# Fitting a helical minibinder to a bacterial DUF3630 family protein

A binder for this site on a bacterial DUF3630 family protein faces a mixed chemical problem. Tryptophan and tyrosine rings lie exposed among polar side chains, with both acidic and basic groups nearby. Covering the rings shields them from water, but any polar group buried along with them needs a new partner.

Target sequence: MGVDHSQSIYLPMSYELVDEVLESWCSAHQLQVSTEYKGEPVRSIQIVGARHSKIQIWVDPVSPAGIVSVHLWDYHSQRKEFSGPVDDLNTLLEEAYQLATKWLDRPKGNR

Starting binder, 90 residues: SLEEMISAALDEIMSELNAIGRRVEAFAAAEPEDPEEIEKFANAAKDGTEELGDELVRIRPLVSPGQKEYYEAVMEQVGKVMSLADELLQ

This is the structural model for those sequences.
């Protein structure tokens, strides 16, 4: 067995390293992921709460250093980023989910 | 080009956000009194604004460094229009 795939770290830095985890996580929370915008890949999720409220989550492509970022936005002024090694993605998603549920429970005036 | 497509999308989103904002302001200026009419209008404005915010998020990975400042201004405008609609429900 020779060394023949030393270039595997140059796989497209798209969402290949995140999709299995992201799909499992979305399934566990009964969420849908958007994967395309005008032929370009994306990964975004909306969490819909009661009282006509929604939270946006999106995941950036994994960086060359193997870092993934998960973002939250309440469609107002509140934003949060959770970053870490791609191996921690499920933990980052759960942290984002917990904060999103807190945001969905806020009174409207605290936005 | 991709950059030109993203610039056009940002311009369209901003234009649509401003149009929703103007409709909300005009509705408020008419001093509506029916709580159900007010709630229906406000929620429709929020739905339209959220749809534009969803598109804005889908664009984000495609935004160039030179477009970042404008992108953030459009994102801020989403929040401003959302706040205008929420004020109807006060």
């Amino acid at each position: 067995m020779g060394v023949d795939h030393s270039q595997s770290i140059y796989l497209p830095m798209s969402y290949e390293l995140v999709d299995e985890v992201l799909e499992s996580w979305c399934s566990a929370h009964q969420l849908q992921v958007s994967t395309e915008y005008k032929g370009e890949p994306v990964r975004s999720i909306q969490i819909v709460g009661a009282r006509h409220s929604k939270i946006q989550i999106w995941v950036d492509p994994v960086s060359p250093a193997g870092i993934v970022s998960v973002h939250l936005w309440d469609y107002h002024s509140q934003r949060k980023e959770f970053s870490g090694p791609v191996d921690d993605l499920n933990t980052l998603l759960e942290e984002a989910y917990q904060l999103a549920t807190k945001w969905l429970d806020r009174p409207k005036g605290n936005r | 080009s991709l950059e030109e497509m993203i610039s056009a999308a940002l311009d369209e989103i901003m234009s649509e956000l401003n149009a929703i904002g103007r409709r909300v302001e005009a509705f408020a200026a008419a001093e509506p009194e029916d709580p159900e009419e007010i709630e229906k209008f406000a929620n429709a404005a929020k739905d339209g604004t959220e749809e534009l915010g969803d598109e804005l998020v889908r664009i984000r990975p495609l935004v160039s460094p030179g477009q970042k400042e404008y992108y953030e201004a459009v994102m801020e405008q989403v929040g401003k229009v959302m706040s205008l609609a929420d004020e109807l429900l006060q």

The binder meets the target mainly through its second and third helices. Every structure and every shift in binding described here comes from calculation, not experiment. Each step changes the binder and is compared with the working design, the best one so far.

## Step 1: E50Y

Binder E50, on helix 2, rests against target K54 and Y75. With tyrosine here, the design is predicted to bind more tightly, and it becomes the working design.

Y50 keeps those neighbors, adds packing against target S53, and hydrogen-bonds to the backbone of target H52 and K54. A broad ring probably covers this stretch of surface better than glutamate does.

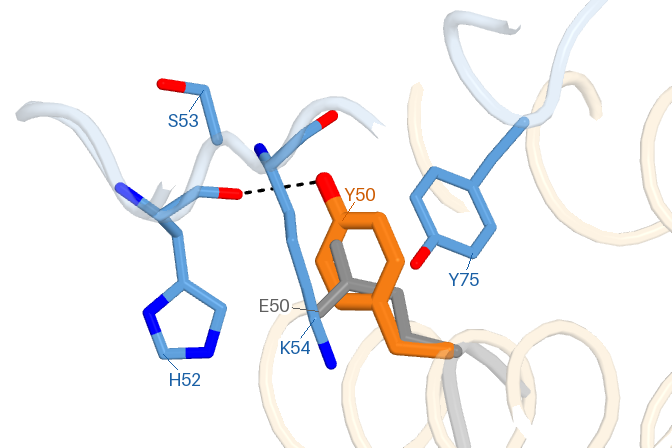
E50Y beside target H52, S53, K54 and Y75, with the old side chain in gray, the new one in orange and target residues in blue. Throughout, dashed lines are the polar contacts of just the one model drawn; the text counts only contacts that most of the models share.

## Step 2: L62A, E72I and E76Y

Binder L62 lies against target E40. On helix 3, E72 forms a salt bridge with target R79, which E76 only grazes. Together the changes are predicted to impair binding, so they are dropped.

A62 hardly reaches target E40, and neither I72 nor Y76 finds a steady partner. Elsewhere, binder R60 pairs with target D60, while binder K46 loses a hydrogen bond to the backbone of target H52. Lost contact may explain the cost, but no single change can be blamed.

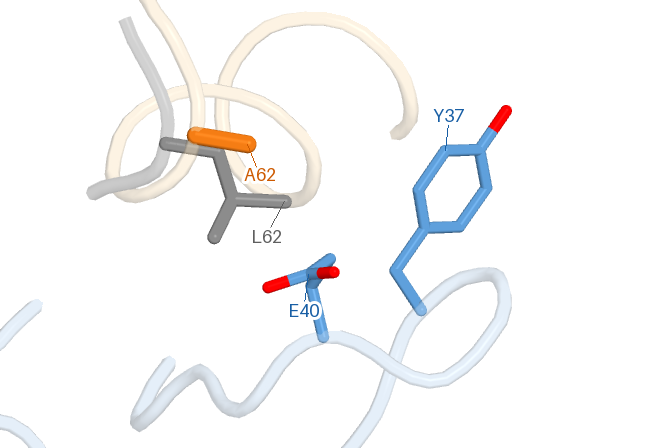
L62A with target Y37 and E40.

## Step 3: E55Q, P61R and L89D

Binder E55 hydrogen-bonds to and packs against target Y37, binder P61 touches target V42, and L89 has no steady contact. This combination is predicted to stabilize the complex, and all three changes enter the working design.

Q55 only brushes target Y37. Binder R61 forms a salt bridge with target D60 and leans on target P61, while binder D89 pairs with target K108. Binder R60 also bridges to target D60, and Y50 settles against target H52. Better charge matching may contribute, as may removing a proline from a helix, but the gain belongs to the set.

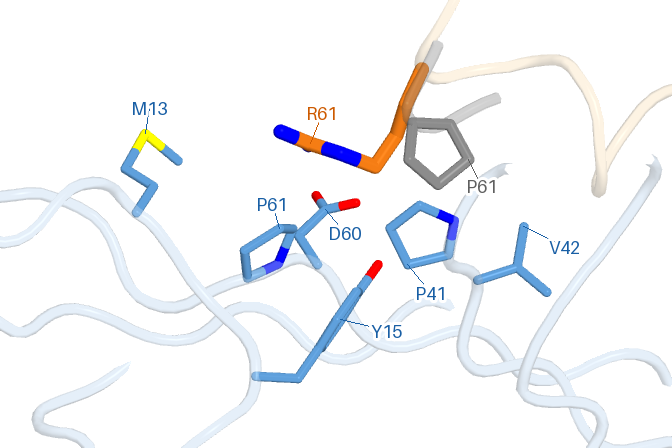
P61R with target M13, Y15, P41, V42, D60 and P61.

## Step 4: Y50L, R61D and E72M

Binder Y50 lies along target H52, S53, K54 and Y75, while R61 and E72 bridge to target D60 and R79, respectively. The variant is predicted to bind far more weakly and is discarded.

L50 loses the backbone hydrogen bonds and the contact with target S53. Binder D61 puts a negative charge near target D60, and M72 merely rests on target R79. Binder D54 also loses its hydrogen bond to target Q56. Reduced coverage and charge repulsion are both plausible causes.

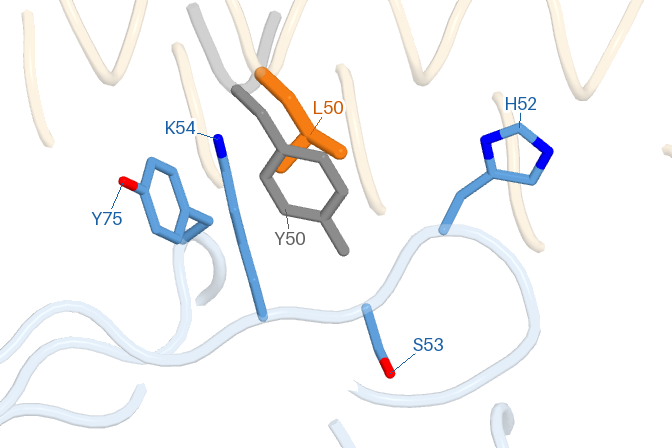
Y50L with target H52, S53, K54 and Y75.

## Step 5: R61D, M82Q and D89E

Binder R61 pairs with target D60, M82 packs against target Y75 and H76, and D89 pairs with target K108. The calculation strongly disfavors these changes, and none is kept.

The binder adopts a different pose, in which none of the new side chains holds a steady contact. R61D has now appeared in two large predicted losses, casting suspicion on an acid here, although other changes accompany it both times.

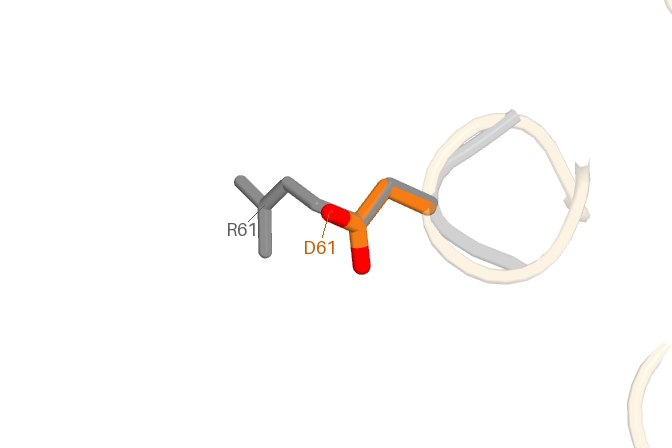
R61D, with the old binder laid onto the new pose and no target residue close enough to draw.

## Step 6: Y50W

Binder Y50 both packs on the target and hydrogen-bonds to the backbone of its H52 and K54. Tryptophan is predicted to be tolerated, with no clear gain, so tyrosine stays.

W50 covers the same patch of target H52, S53, K54 and Y75 without those hydrogen bonds, and the backbone of binder N43 gains one to target H52. This suggests that broad aromatic packing matters more than the tyrosine hydroxyl.

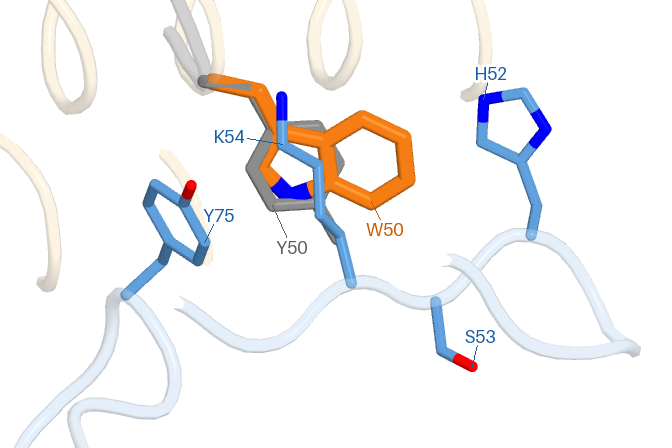
Y50W with target H52, S53, K54 and Y75.

## Step 7: I20V, G21E and Y70R

Binder I20 and G21 sit on helix 1 and Y70 on helix 3, none in steady contact with the target. Predicted binding is essentially unchanged, and the working design stands.

The replacements also stay clear of the target, which probably explains why even the new charges make little difference.

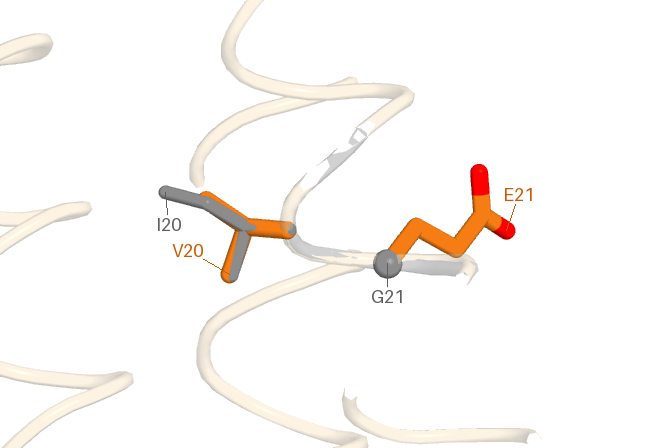
I20V and G21E, with no target residue close enough to draw.

## Step 8: S83T

Binder S83, on helix 3, only grazes target H76. The calculation is indifferent to threonine, which is not adopted.

T83 touches target H76 just as lightly, so its extra methyl group seems to find nothing useful to cover.

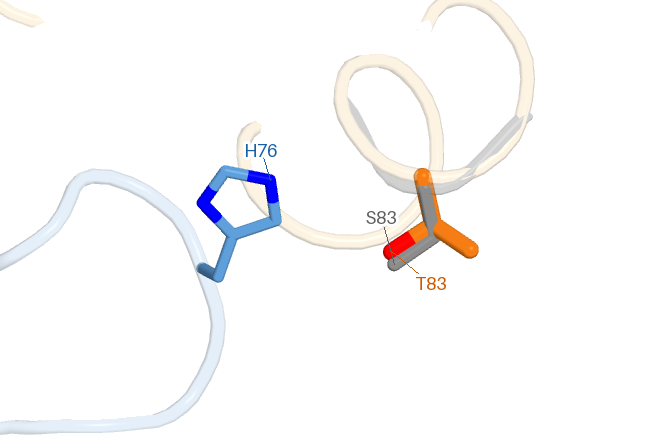
S83T with target H76.

## Step 9: R61H

Binder R61 bridges to target D60 and packs against target P61. Histidine is predicted to bind about equally well, and arginine remains.

H61 makes no steady target contact, so the arginine's interactions appear dispensable. Exposed salt bridges often contribute little because water solvates the separated charges well. This cautions against crediting the gain in step 3 to that bridge.

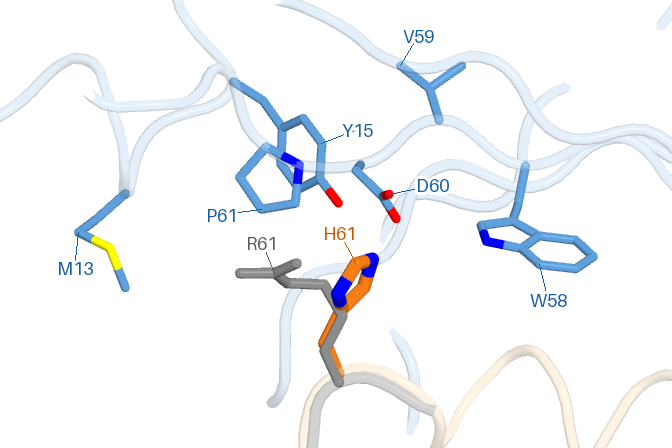
R61H with target M13, Y15, W58, V59, D60 and P61.

## Step 10: S7D, R60H and S83T

Binder S7 has no steady contact, R60 lies on target W58 and pairs with target D60, and S83 brushes target H76. The set is predicted to be tolerated without advantage and is left behind.

H60 gives up the salt bridge but packs against and hydrogen-bonds to target W58. D7 finds no partner, and T83 remains marginal. Position 60 of the binder apparently does not require a positive charge.

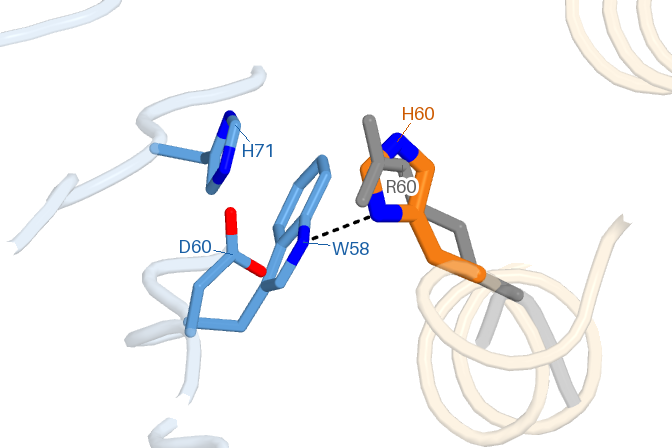
R60H with target W58, D60 and H71.

## Step 11: R61Q, E72M and M75W

Binder R61 and E72 form salt bridges with target D60 and R79, and binder M75 packs against target W73 and R79. These changes are predicted to destabilize the complex and are not kept.

Both bridges disappear: Q61 still rests on target P61, and M72 scarcely reaches target R79. W75 adds contact with target W58, but more contact need not mean a better fit. The bulky ring may crowd the site, though its effect is not isolated.

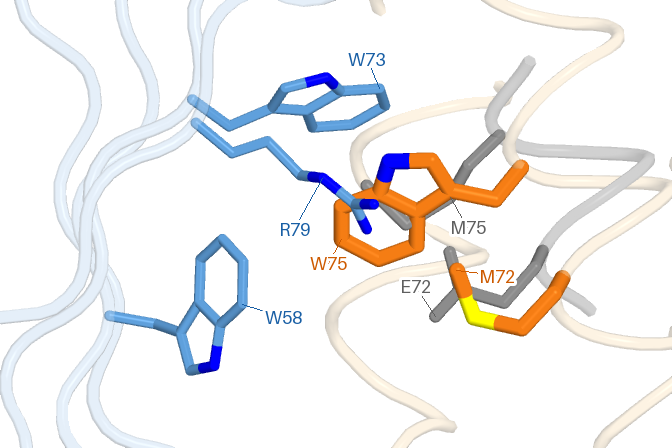
M75W and E72M with target W58, W73 and R79.

## Step 12: R60E

Binder R60 packs on target W58 and pairs with target D60. Reversing its charge leaves predicted binding about the same, and the working design keeps arginine.

E60 loses both interactions and sits near the like charge of target D60. The contacts do not explain the absence of a penalty, though exposure to water might soften the repulsion.

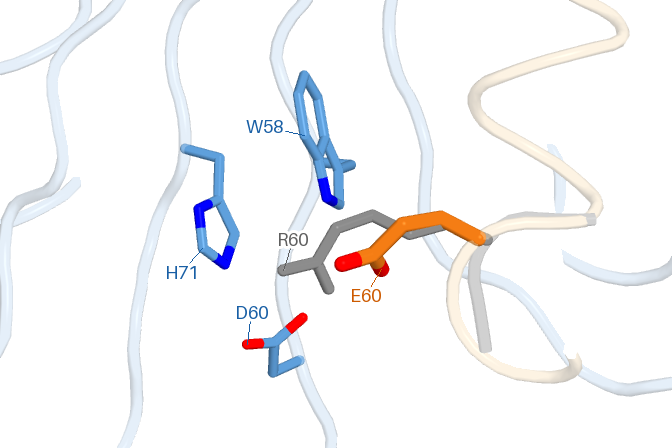
R60E with target W58, D60 and H71.

## Step 13: Y50S

The ring of binder Y50 spans target H52, S53, K54 and Y75. Serine is predicted to be damaging, so tyrosine is retained.

S50 hydrogen-bonds to target K54 and still touches it and target Y75, but no longer packs on target H52 or S53. The salt bridge to target K54 also passes from binder D54 to binder D47. Taken with the tryptophan result, this suggests that a small hydrogen-bonding group cannot substitute for a large ring.

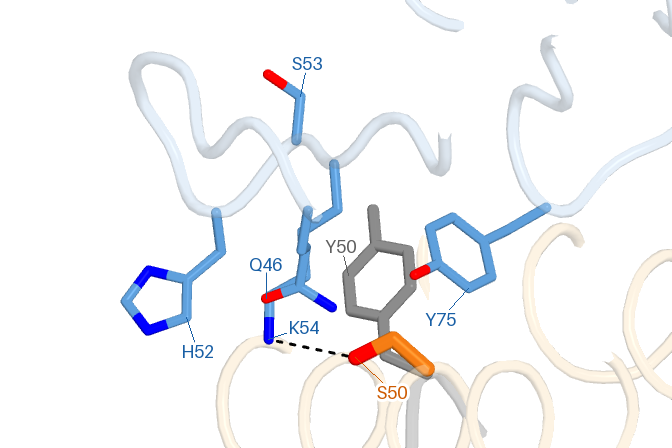
Y50S with target Q46, H52, S53, K54 and Y75.

## Step 14: E72S

Binder E72 forms a salt bridge with target R79. Serine is predicted to be neutral for binding and is not carried forward.

S72 has no steady contact, and the bridge between binder D86 and target R111 also disappears. Neither pair seems essential. The predicted losses in steps 2, 4 and 11 therefore probably involve more than removing the charge of E72.

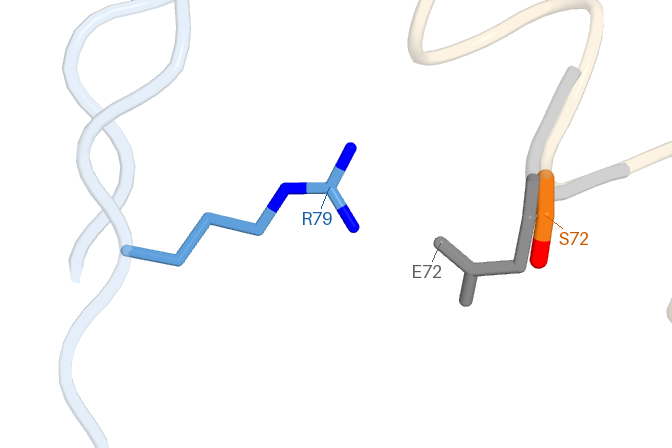
E72S with target R79.

## Step 15: V57I, L62M and M82I

Binder V57 nestles against target Q56, W58 and W73, L62 touches target E40, and M82 lies on target Y75 and H76. The calculation neither favors nor disfavors the trio, so the working design is unchanged.

I57 and M62 keep their predecessors' partners, while I82 holds on to target H76 and trades target Y75 for R111. All three remain nonpolar, which probably preserves enough packing.

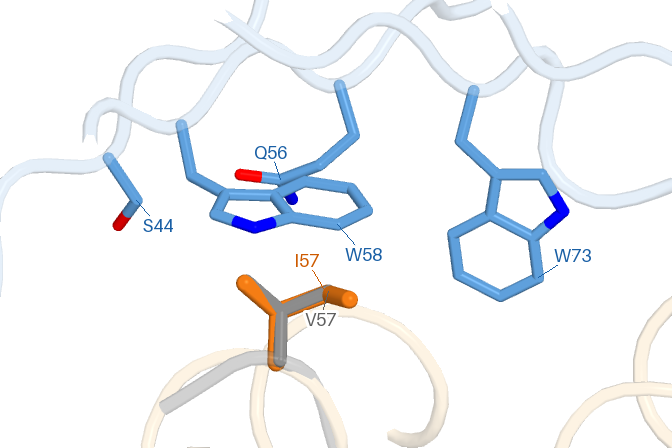
V57I with target S44, Q56, W58 and W73.

## Step 16: Y50M, G53I and R61M

Binder Y50 covers the patch around target K54, G53 lightly touches target W73 and Y75, and R61 pairs with target D60. The combination is predicted to impair binding severely and is rejected.

The calculation finds no reliable arrangement of the complex, so new contacts cannot be read. Losing the aromatic ring may hurt, and isoleucine may not fit where glycine faces the target's rings, but both ideas are conjecture.

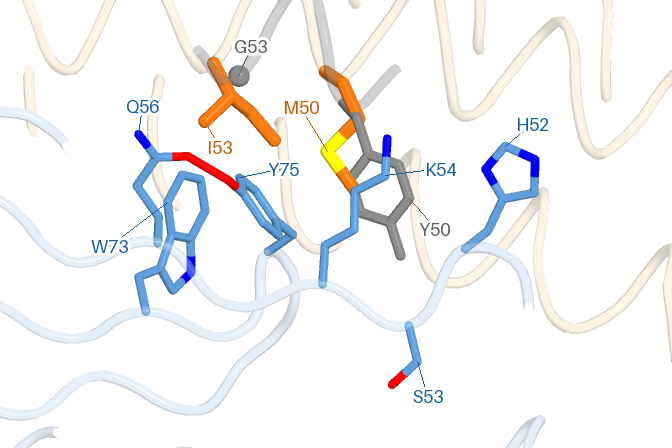
Y50M and G53I with target H52, S53, K54, Q56, W73 and Y75.

## Step 17: N43G

Binder N43, on helix 2, rests against target H52. With glycine, the design is predicted to bind about as tightly as before, and asparagine stays.

G43 makes only glancing contact with target H52, suggesting that the asparagine side chain adds little.

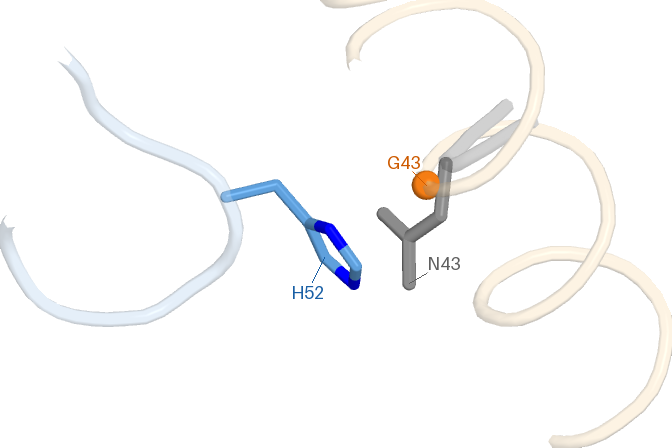
N43G with target H52.

## Step 18: V78L

Binder V78, on helix 3, packs against target W73 and Y75. Leucine is predicted to be tolerated but brings no clear benefit, so valine is kept.

L78 touches the same rings, while binder D54 loses its packing on target Y75. There appears to be room for a slightly larger aliphatic side chain.

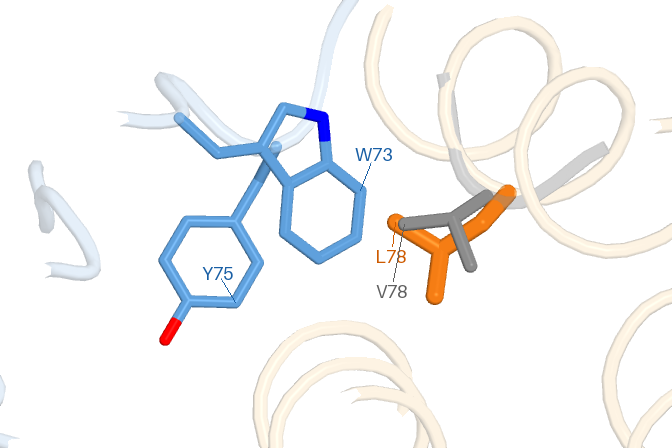
V78L with target W73 and Y75.

## Step 19: G21K, T49L and R60Q

Binder G21 and T49 have no steady target contacts, whereas R60 engages target W58 and D60. Predicted binding hardly moves, and the changes are not adopted.

K21 and L49 find no partners, and Q60 only brushes target W58 and D60. Like histidine and glutamate, glutamine suggests that this binder position is permissive.

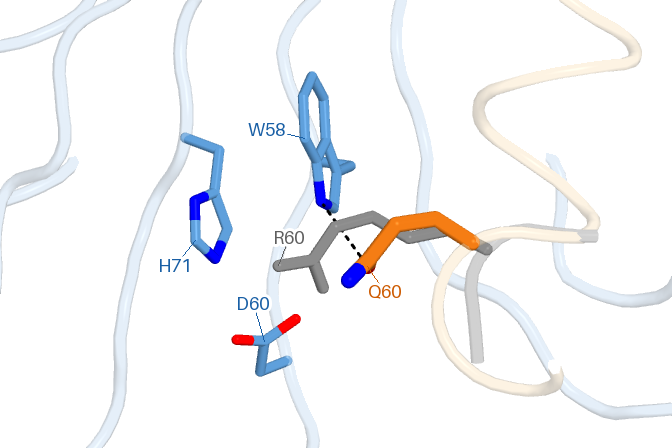
R60Q with target W58, D60 and H71.

## What this target wants from a binder

The best design overall carries E50Y, E55Q, P61R and L89D. It is predicted to bind much more tightly than the starting binder, with a confidently modelled interface.

Final binder: SLEEMISAALDEIMSELNAIGRRVEAFAAAEPEDPEEIEKFANAAKDGTYELGDQLVRIRRLVSPGQKEYYEAVMEQVGKVMSLADELDQ

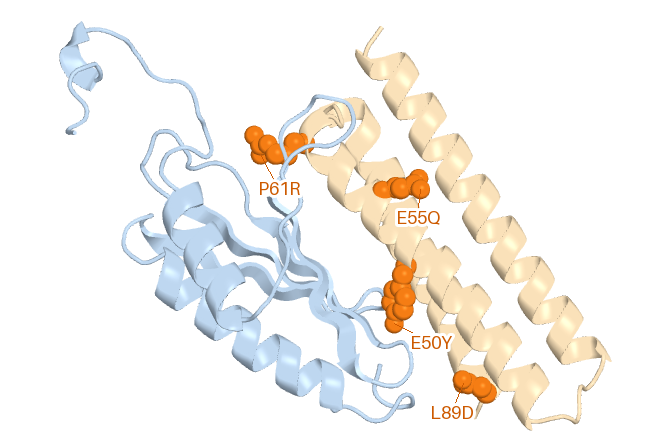
The whole final complex, with the target in pale blue, the binder in pale orange and the side chains that differ from the start as orange spheres.

Most clearly, the predictions favor a large aromatic side chain at binder position 50, lying across target H52, S53, K54 and Y75. Tyrosine and tryptophan both serve, whereas glutamate and serine are less favorable.

Binder V57, M75, V78 and M82 supply nonpolar packing across target W58, W73, Y75 and H76. Moderate aliphatic side chains suit this surface in the models, with isoleucine tolerated at 57 and 82 and leucine at 78. Binder D54 bridges to target K54 and hydrogen-bonds to target Q56 and Y75. It looks like a polar anchor, but no step tests it.

The salt bridges made by binder R60, R61 and E72 can each be lost at little predicted cost. Binder D89 pairs with target K108, though its own contribution is never isolated.

Beyond avoiding a small side chain at binder position 50, the predictions suggest caution with aspartate at 61, bulk at 53, tryptophan at 75 and alanine at 62. Each of these appears only in disfavored combinations, so its individual cost remains uncertain.